A leucine set in a loop among lysines and arginines was the most distinctive residue of this site, an oily side chain in strongly positive surroundings. It belonged to the target, the addiction module toxin RelE from Candidatus Nomurabacteria, and the starting design was a helical minibinder of 91 residues. All structures and changes in binding described here were computed by a prediction model, with nothing measured at the bench.

Target sequence: MEIRYYTEDILKFILSLEKKSSSSIDRLILLLHKCGNEIKMPYSKALGGGLFELRKLGKRQIRVIYCFHNQEAFILHVFEKKDNLISKQDLDLAKFRKATLA

Starting binder: NELKEFLMAQSIETVKEVAGEMGIEFEDEQIRGIAQELLNVVKGKATKEQFFEFLQIQFPDALSDKKLKKLSDRILDRMFDKFPQYKKNQQ

A model of the two together, with the target as the first chain:
Amino acid sequence: MEIRYYTEDILKFILSLEKKSSSSIDRLILLLHKCGNEIKMPYSKALGGGLFELRKLGKRQIRVIYCFHNQEAFILHVFEKKDNLISKQDLDLAKFRKATLA
Amino acid sequence: NELKEFLMAQSIETVKEVAGEMGIEFEDEQIRGIAQELLNVVKGKATKEQFFEFLQIQFPDALSDKKLKKLSDRILDRMFDKFPQYKKNQQ
Repeated sequence: MEIRYYTEDILKFILSLEKKSSSSIDRLILLLHKCGNEIKMPYSKALGGGLFELRKLGKRQIRVIYCFHNQEAFILHVFEKKDNLISKQDLDLAKFRKATLA
Repeated sequence: NELKEFLMAQSIETVKEVAGEMGIEFEDEQIRGIAQELLNVVKGKATKEQFFEFLQIQFPDALSDKKLKKLSDRILDRMFDKFPQYKKNQQ
């Protein structure tokens, strides 16, 4: 499944992570590319509204919000999770970006 | 279903026991993530090698590869000692 990035800033954020975290995110995105819609827990979690998250659970917890559009996976937002819950701001940004895909 | 819930609860307990013995502190979400992949192995949906790979992807910034391998092996050994009937699914 083809992987698309909503903006170049998403790639810049991933590259800004320390090497081990950046590598883990690359491996997760590769898994999404290989598995497509078949990717499941514990690697991916459905967020509702057609949004999904890839998860790195280690010392620095990274989330990658994505959706499926026209048989492609669109990476909508990437961020470091600071609390037990995804912030409203992060989720709202992903919802807005998904809505712009037509 | 009651069996799936029971096995998930046992997977969580096993992860907590082994991590505690190794002096590793995990948050609840980390425990649940590891337990979910352990359950996948028990059900034959993942291999022991994929369980170790999962830990390497999730925790490379928290634990060394040597410690992750030890954690992986101990968790798997403990779980299959509790439930030897699921050893067949490792093929």

Each step made substitutions in the current lead, the best design up to that point, and was compared with it.

## Step 1: Glu27 and Phe54

Introducing E27G/F54I was predicted to lower binding sharply. The binder's loop residue Glu27 had hydrogen-bonded to target Gln61, while Phe54 in helix 3 had rested against target Pro42 and Tyr43. Glycine has no side chain to offer, and isoleucine lacks the flat ring that suits proline and tyrosine. Either might have mattered, but the variant could not be placed reliably, and the starting design remained the lead.

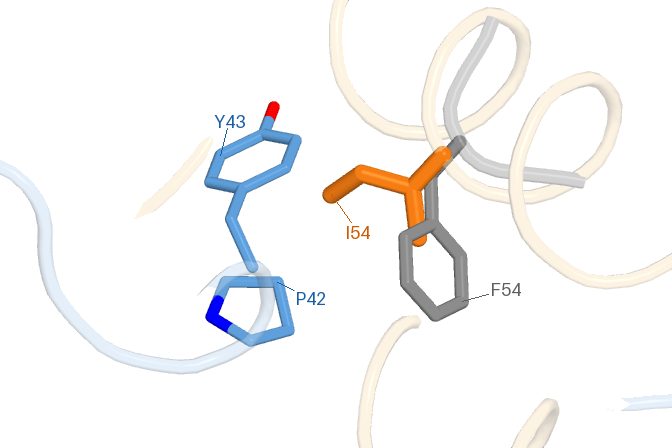
F54I beside target Pro42 and Tyr43, with the old side chain in gray, the new one in orange and target residues in blue. Dashes in these pictures mark polar contacts in a single prediction; the discussion ignores those that don't recur across predictions.

## Step 2: Glu53 and Asp61

The modelled affinity of the E53D/D61F variant came out far behind the current lead. Binder Glu53 had formed a salt bridge with target Arg27. Binder Asp61 had paired with target Lys56 and hydrogen-bonded to the backbone of Lys59 and Arg60, roles that a phenyl ring cannot fill. No trustworthy complex emerged, and the pair was dropped.

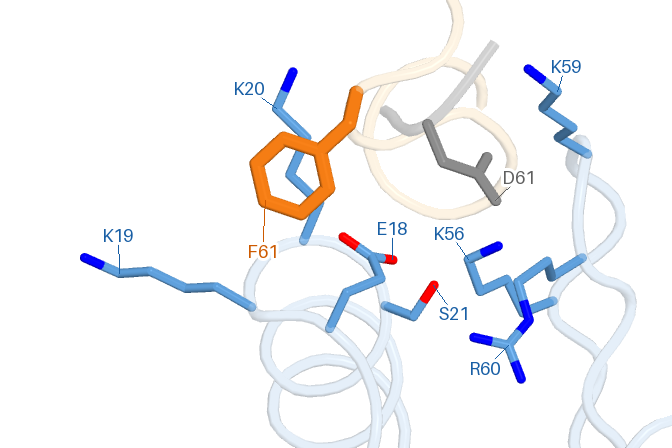
D61F, laid onto the earlier design's pose, near target Lys56, Lys59 and Arg60.

## Step 3: Gln36 and Glu53

As I read the prediction, Q36L/E53D was a non-event for binding. In helix 2, Leu36 lay against target Met41 and Pro42 just as glutamine had, while the shorter Asp53 only grazed target Arg27. The lead stayed, but the tolerance of E53D here suggested that D61F had done the damage in step 2.

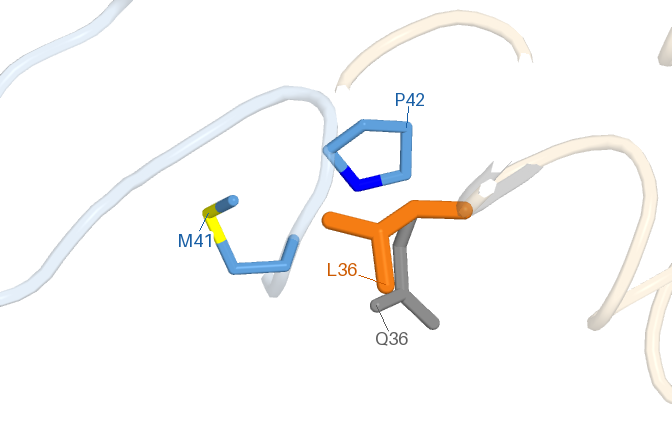
Q36L next to target Met41 and Pro42.

## Step 4: Ile57 and Ala62

Introducing I57F/A62T was expected to weaken binding greatly. Binder Ile57 had nestled against target Arg27 and Leu28, its backbone hydrogen-bonded to Ser24, whereas Ala62 had only brushed target Lys59. A bulky ring may have overfilled the isoleucine's place, though without a dependable model of the complex that remained a guess. Neither substitution was kept.

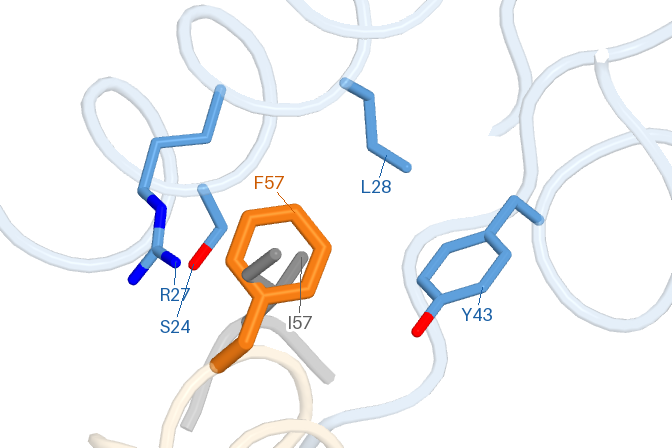
I57F among target Ser24, Arg27, Leu28 and Tyr43.

## Step 5: Glu37 and Phe52

The predicted affinity of E37M/F52L came out ahead, making this variant the current lead. Met37 in helix 2 took over the glutamate's contact with target Pro42, plausibly a better match for that nonpolar ring. Binder position 52 made no lasting contact with either side chain. Elsewhere, binder Ile57 gained a contact with target Tyr43, and binder Pro60 lost one with target Lys56. Neither substitution was tested alone, so they shared the credit.

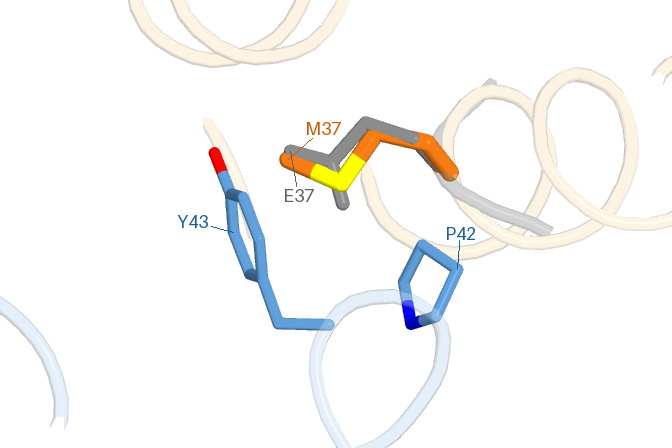
E37M beside target Pro42 and Tyr43.

## Step 6: Glu53 and Gln58

The way I see it, E53W/Q58S was a large loss for predicted binding. In this lead, binder Glu53 only skimmed target Arg27 and Tyr43. Binder Gln58 was far more engaged, hydrogen-bonding to the backbone of target Arg55, Leu57 and Gly58 and leaning on Leu57. Serine was probably too short to replace it, and tryptophan added considerable bulk. The discarded variant gave no convincing pose to separate these explanations.

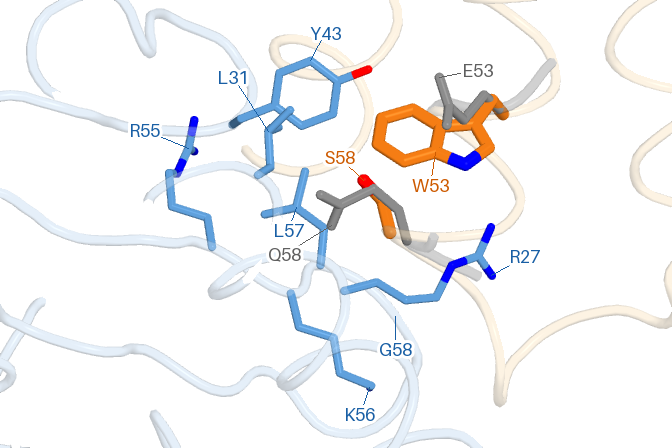
Q58S and E53W with target Arg27, Tyr43, Arg55, Leu57 and Gly58.

## Step 7: Lys45 and Pro60

Introducing K45E/P60S raised predicted binding, and both substitutions were carried forward. The binder's loop residue Lys45 had made no steady contact, but Glu45 formed a salt bridge with target Lys40. Ser60 kept the proline's backbone hydrogen bond to target Lys20 while giving up its packing there, and binder Glu53 regained its bridge to target Arg27. The charge reversal made sense against so basic a surface, although the gain could not be assigned to it alone.

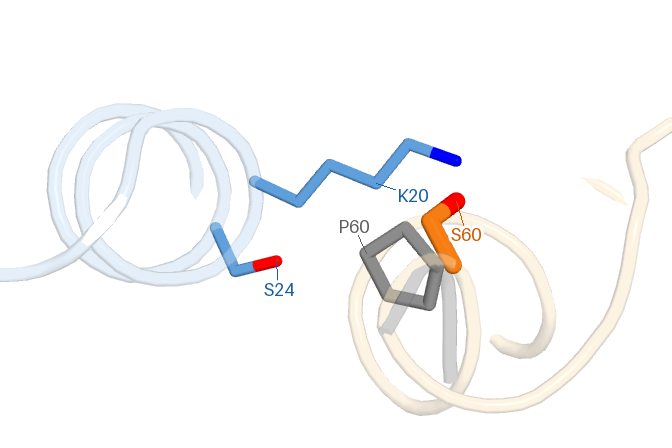
P60S near target Lys20 and Ser24.

## Step 8: Glu27 and Gln30

Set against the current lead, E27P/Q30M came out behind in computed affinity and was set aside. Binder Pro27 lost the hydrogen bond to target Gln61. Met30 touched target Leu57 and Gly58 but could not hydrogen-bond to their backbone as glutamine had, and binder Gln58 lost contact with target Lys56. Nonpolar packing seemed a poor exchange for polar bonds along this loop.

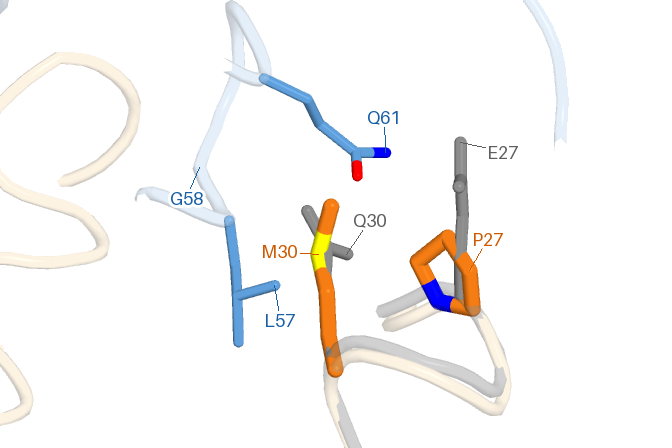
Q30M and E27P beside target Leu57, Gly58 and Gln61.

## Step 9: Glu45 and Phe54

To my eye, E45D/F54M was a loss for modelled binding, so the lead stood. The shorter Asp45 no longer reached target Lys40. Met54 still met target Pro42 and Tyr43, though a flexible chain may cover them less well than a ring. Binder Gln36 also slipped off target Pro42, and binder Gln58 off target Lys56.

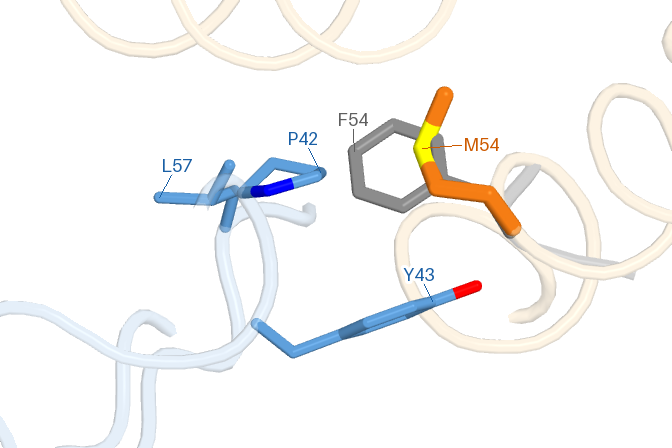
F54M with target Pro42, Tyr43 and Leu57.

## Step 10: Gln58 and Asp61

Introducing Q58R/D61L was predicted to cut binding severely. Both binder residues had gripped the target backbone between Arg55 and Arg60. Arginine brought positive charge to an already positive stretch, and leucine removed the acidic partner of target Lys56. Both looked unfavorable, but the complex was too uncertain to interpret, and the lead was retained.

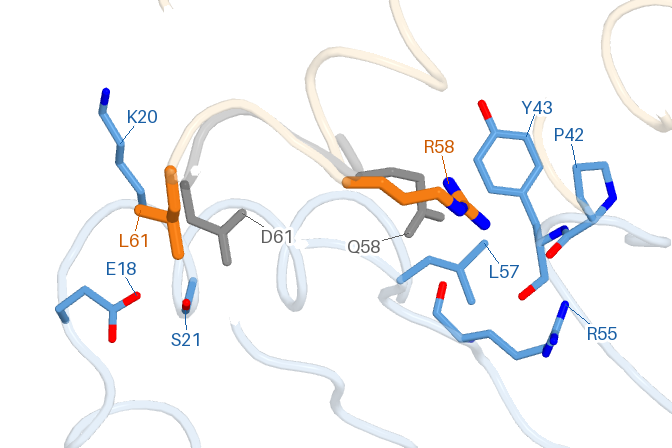
D61L and Q58R, laid onto the earlier design's pose, with target Glu18, Lys20, Arg55 and Leu57.

## Step 11: Gln10 and Asp81

The expected affinity of Q10E/D81G came out even with the current lead, which stayed in place. These binder positions, in helices 1 and 4, had no persistent contact with the target before or after, which probably explained the indifference.

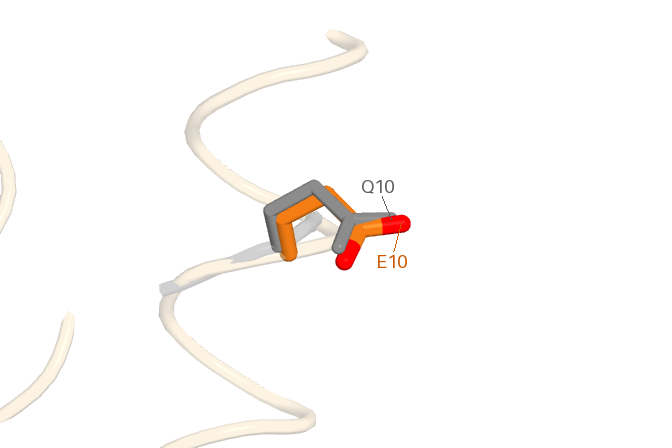
Q10E, with no target residue close enough to be drawn.

## Step 12: Glu45 and Gln90

I took E45Q/Q90R to be neutral for predicted binding, and it was not adopted. Gln45 gave up the salt bridge with target Lys40, binder position 90 stayed clear of the target, and binder Phe54 gained a backbone hydrogen bond to target Tyr43. The bridge therefore looked dispensable. Step 7 may have owed more to removing the lysine or introducing Ser60, and the loss in step 9 now pointed toward F54M.

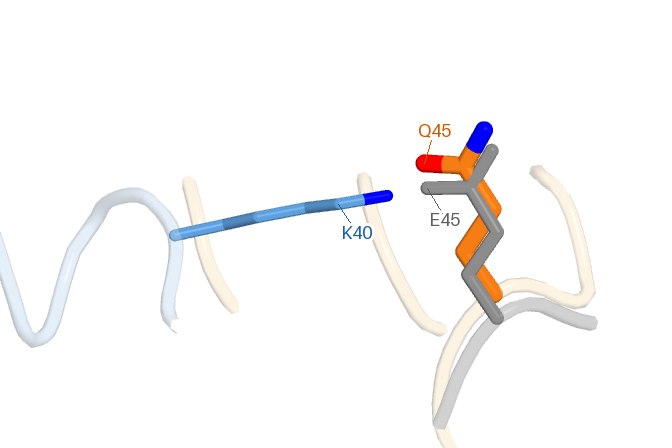
E45Q near target Lys40.

## Step 13: Gln50 and Gln90

Introducing Q50E/Q90N left computed binding intact, without displacing the lead. Binder position 50 in helix 3 made only glancing contact with target Tyr43 as either amide or acid, and position 90 again made none. The added negative charge apparently found no partner.

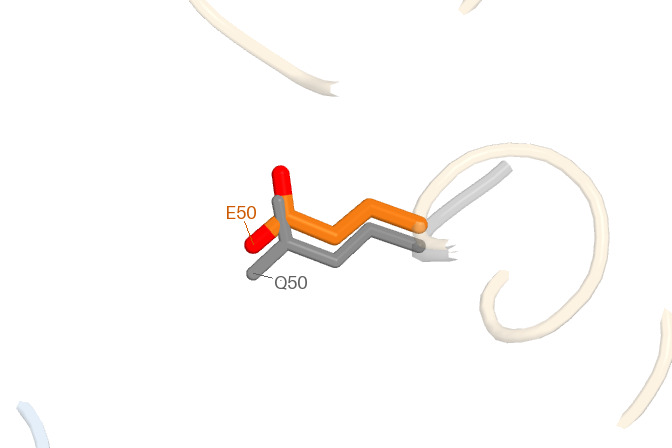
Q50E, with no target residue near enough to appear.

## Step 14: Glu53 and Ile57

In predicted affinity, E53K/I57W finished far behind the current lead and was rejected. Binder Lys53 lost the bridge to target Arg27, a residue it would tend to repel. Trp57 kept its contacts with target Ser24, Arg27 and Tyr43 but lost Leu28. In helix 2, binder Glu29 shifted off target Leu57 and toward the target's own Glu53, a like charge, hinting that the binder had been nudged out of position.

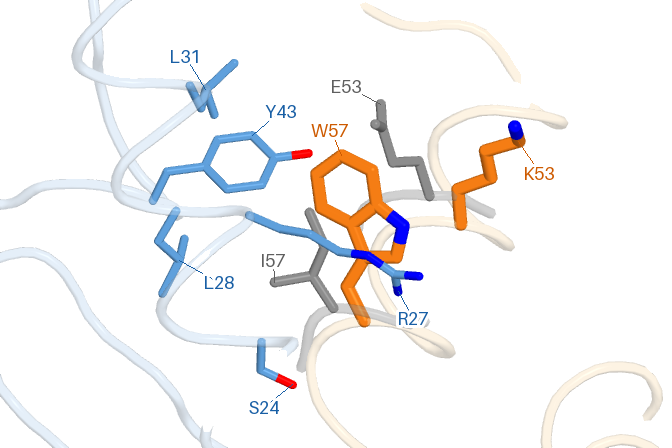
I57W and E53K among target Ser24, Arg27, Leu28 and Tyr43.

## Step 15: Phe54 and Ile57

As I see it, F54L/I57W was a heavy loss for modelled binding, leaving the lead unchanged. Binder Leu54 held target Tyr43 but let go of Pro42. Trp57 retained all the isoleucine's partners, yet the binder lost its contacts from Glu29 to target Leu57, Asn40 to target Met41, and Glu53 to target Arg27. A large side chain can seemingly preserve its own contacts while disturbing others, although Leu54 may have contributed too.

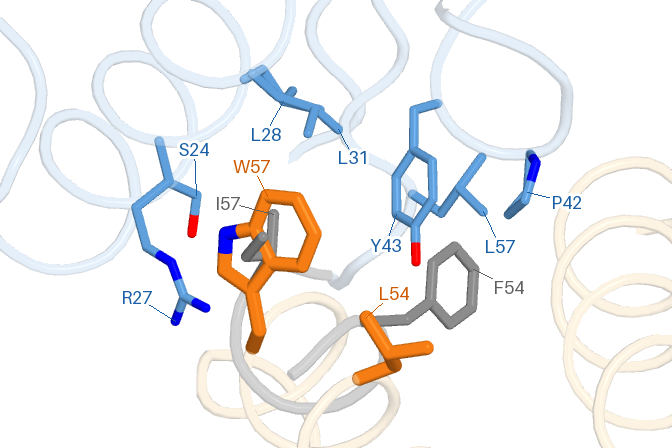
I57W and F54L with target Arg27, Leu28, Pro42 and Tyr43.

## Step 16: Glu53 and Phe54

Introducing E53Q/F54D lowered predicted binding by a wide margin, and the variant went no further. Binder Gln53 lost touch with target Arg27. Asp54 hydrogen-bonded to target Tyr43 but abandoned Pro42, while binder Ile57 lost Tyr43 and binder Asn40 lost target Met41. Since a weakened Arg27 contact had been tolerated in step 3, the likelier cause was placing a charge on this nonpolar patch.

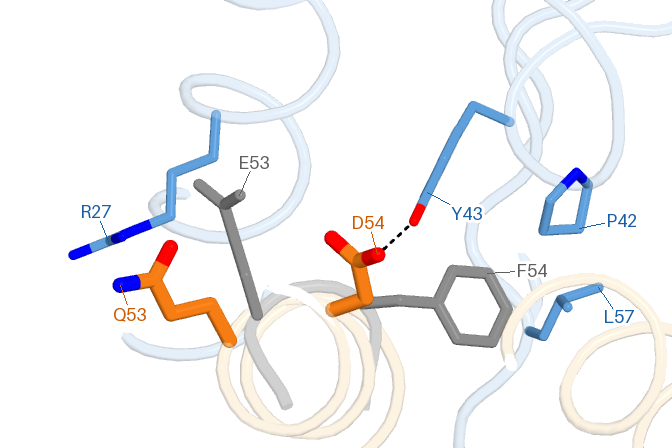
F54D and E53Q near target Arg27, Pro42 and Tyr43.

## Step 17: Glu29 and Ser60

The computed affinity of E29W/S60Y fell far short of the current lead, which was kept. Binder Glu29 had formed salt bridges with target Arg55, Arg63 and Lys81, and tryptophan traded them for packing against target Leu57 and Gln61. Tyr60 lay against target Lys20, Ser23 and Arg27 but lost the backbone hydrogen bond. Binder Glu27, Gln30 and Glu45 also shed contacts. The new packing apparently could not make up for the lost polar interactions.

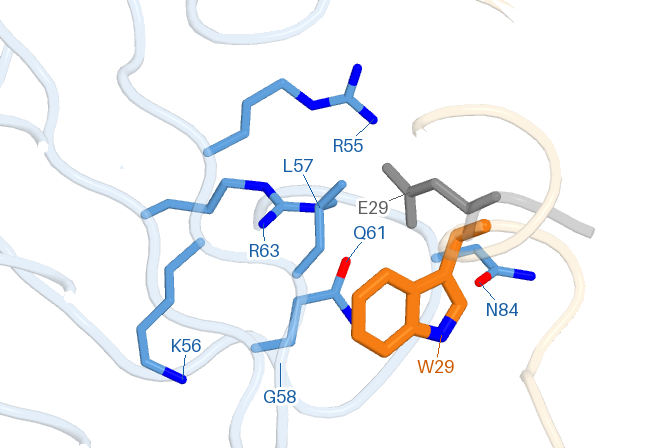
E29W among target Arg55, Leu57, Gln61 and Arg63.

## Step 18: Glu27 and Gln50

The way I read it, E27D/Q50E made no real difference to predicted binding, and the lead held. Binder Asp27 preserved the hydrogen bond to target Gln61, suggesting that either acid could serve, while Glu50 again only grazed target Tyr43.

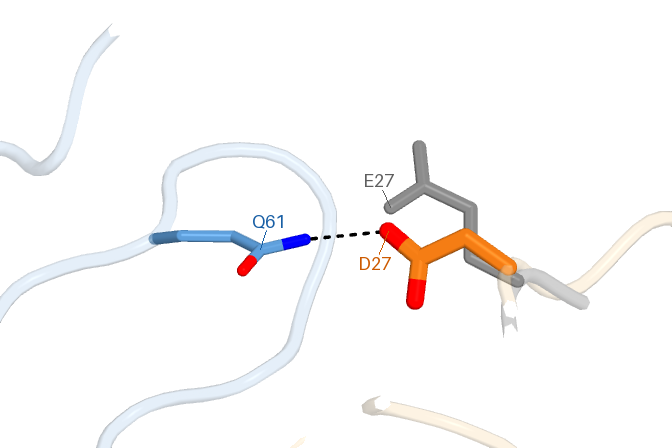
E27D beside target Gln61.

## What the target wanted

The best design overall came from step 7 and carried E37M/K45E/F52L/P60S. It was predicted to bind far better than the starting design, with a confidently modelled interface.

Final binder: NELKEFLMAQSIETVKEVAGEMGIEFEDEQIRGIAQMLLNVVKGEATKEQFLEFLQIQFSDALSDKKLKKLSDRILDRMFDKFPQYKKNQQ

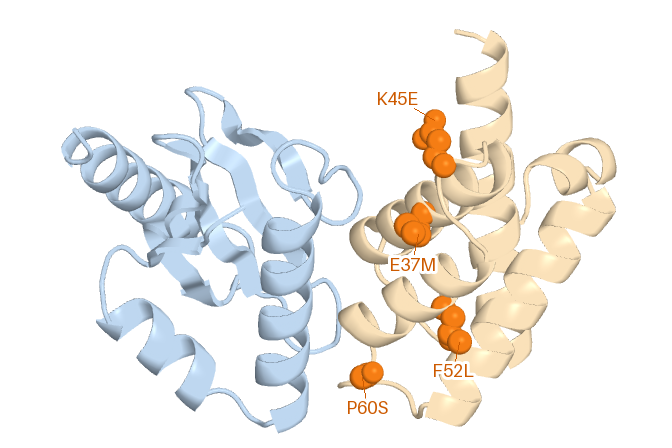
The whole final complex, with the target in pale blue, the binder in pale orange and side chains that differ from the start as orange spheres.

The predictions favored polar side chains around the target's Leu57 loop. Binder Glu29 met the basic cluster of Arg55, Arg63 and Lys81, binder Asp61 paired with Lys56, and binder Gln30 and Gln58 hydrogen-bonded to exposed backbone. An acid of either length suited binder position 27, opposite target Gln61.

Over target Pro42, Tyr43 and Leu28, they favored well-fitted nonpolar groups from the binder: the ring of Phe54, the compact Ile57 and, less certainly, Met37. A small serine suited binder position 60. Acids at binder positions 45 and 53 complemented target Lys40 and Arg27, though neither bridge appeared essential, and binder positions 10, 36, 50, 81 and 90 tolerated the changes tried.

Because substitutions came in pairs, each preference remained an inference. Taken together, the predictions argued against replacing Phe54, putting an aromatic ring at binder position 57, pointing positive charge at the basic surface, or exchanging the polar anchors at binder positions 29, 30, 58 and 61 for residues unable to make the same bonds.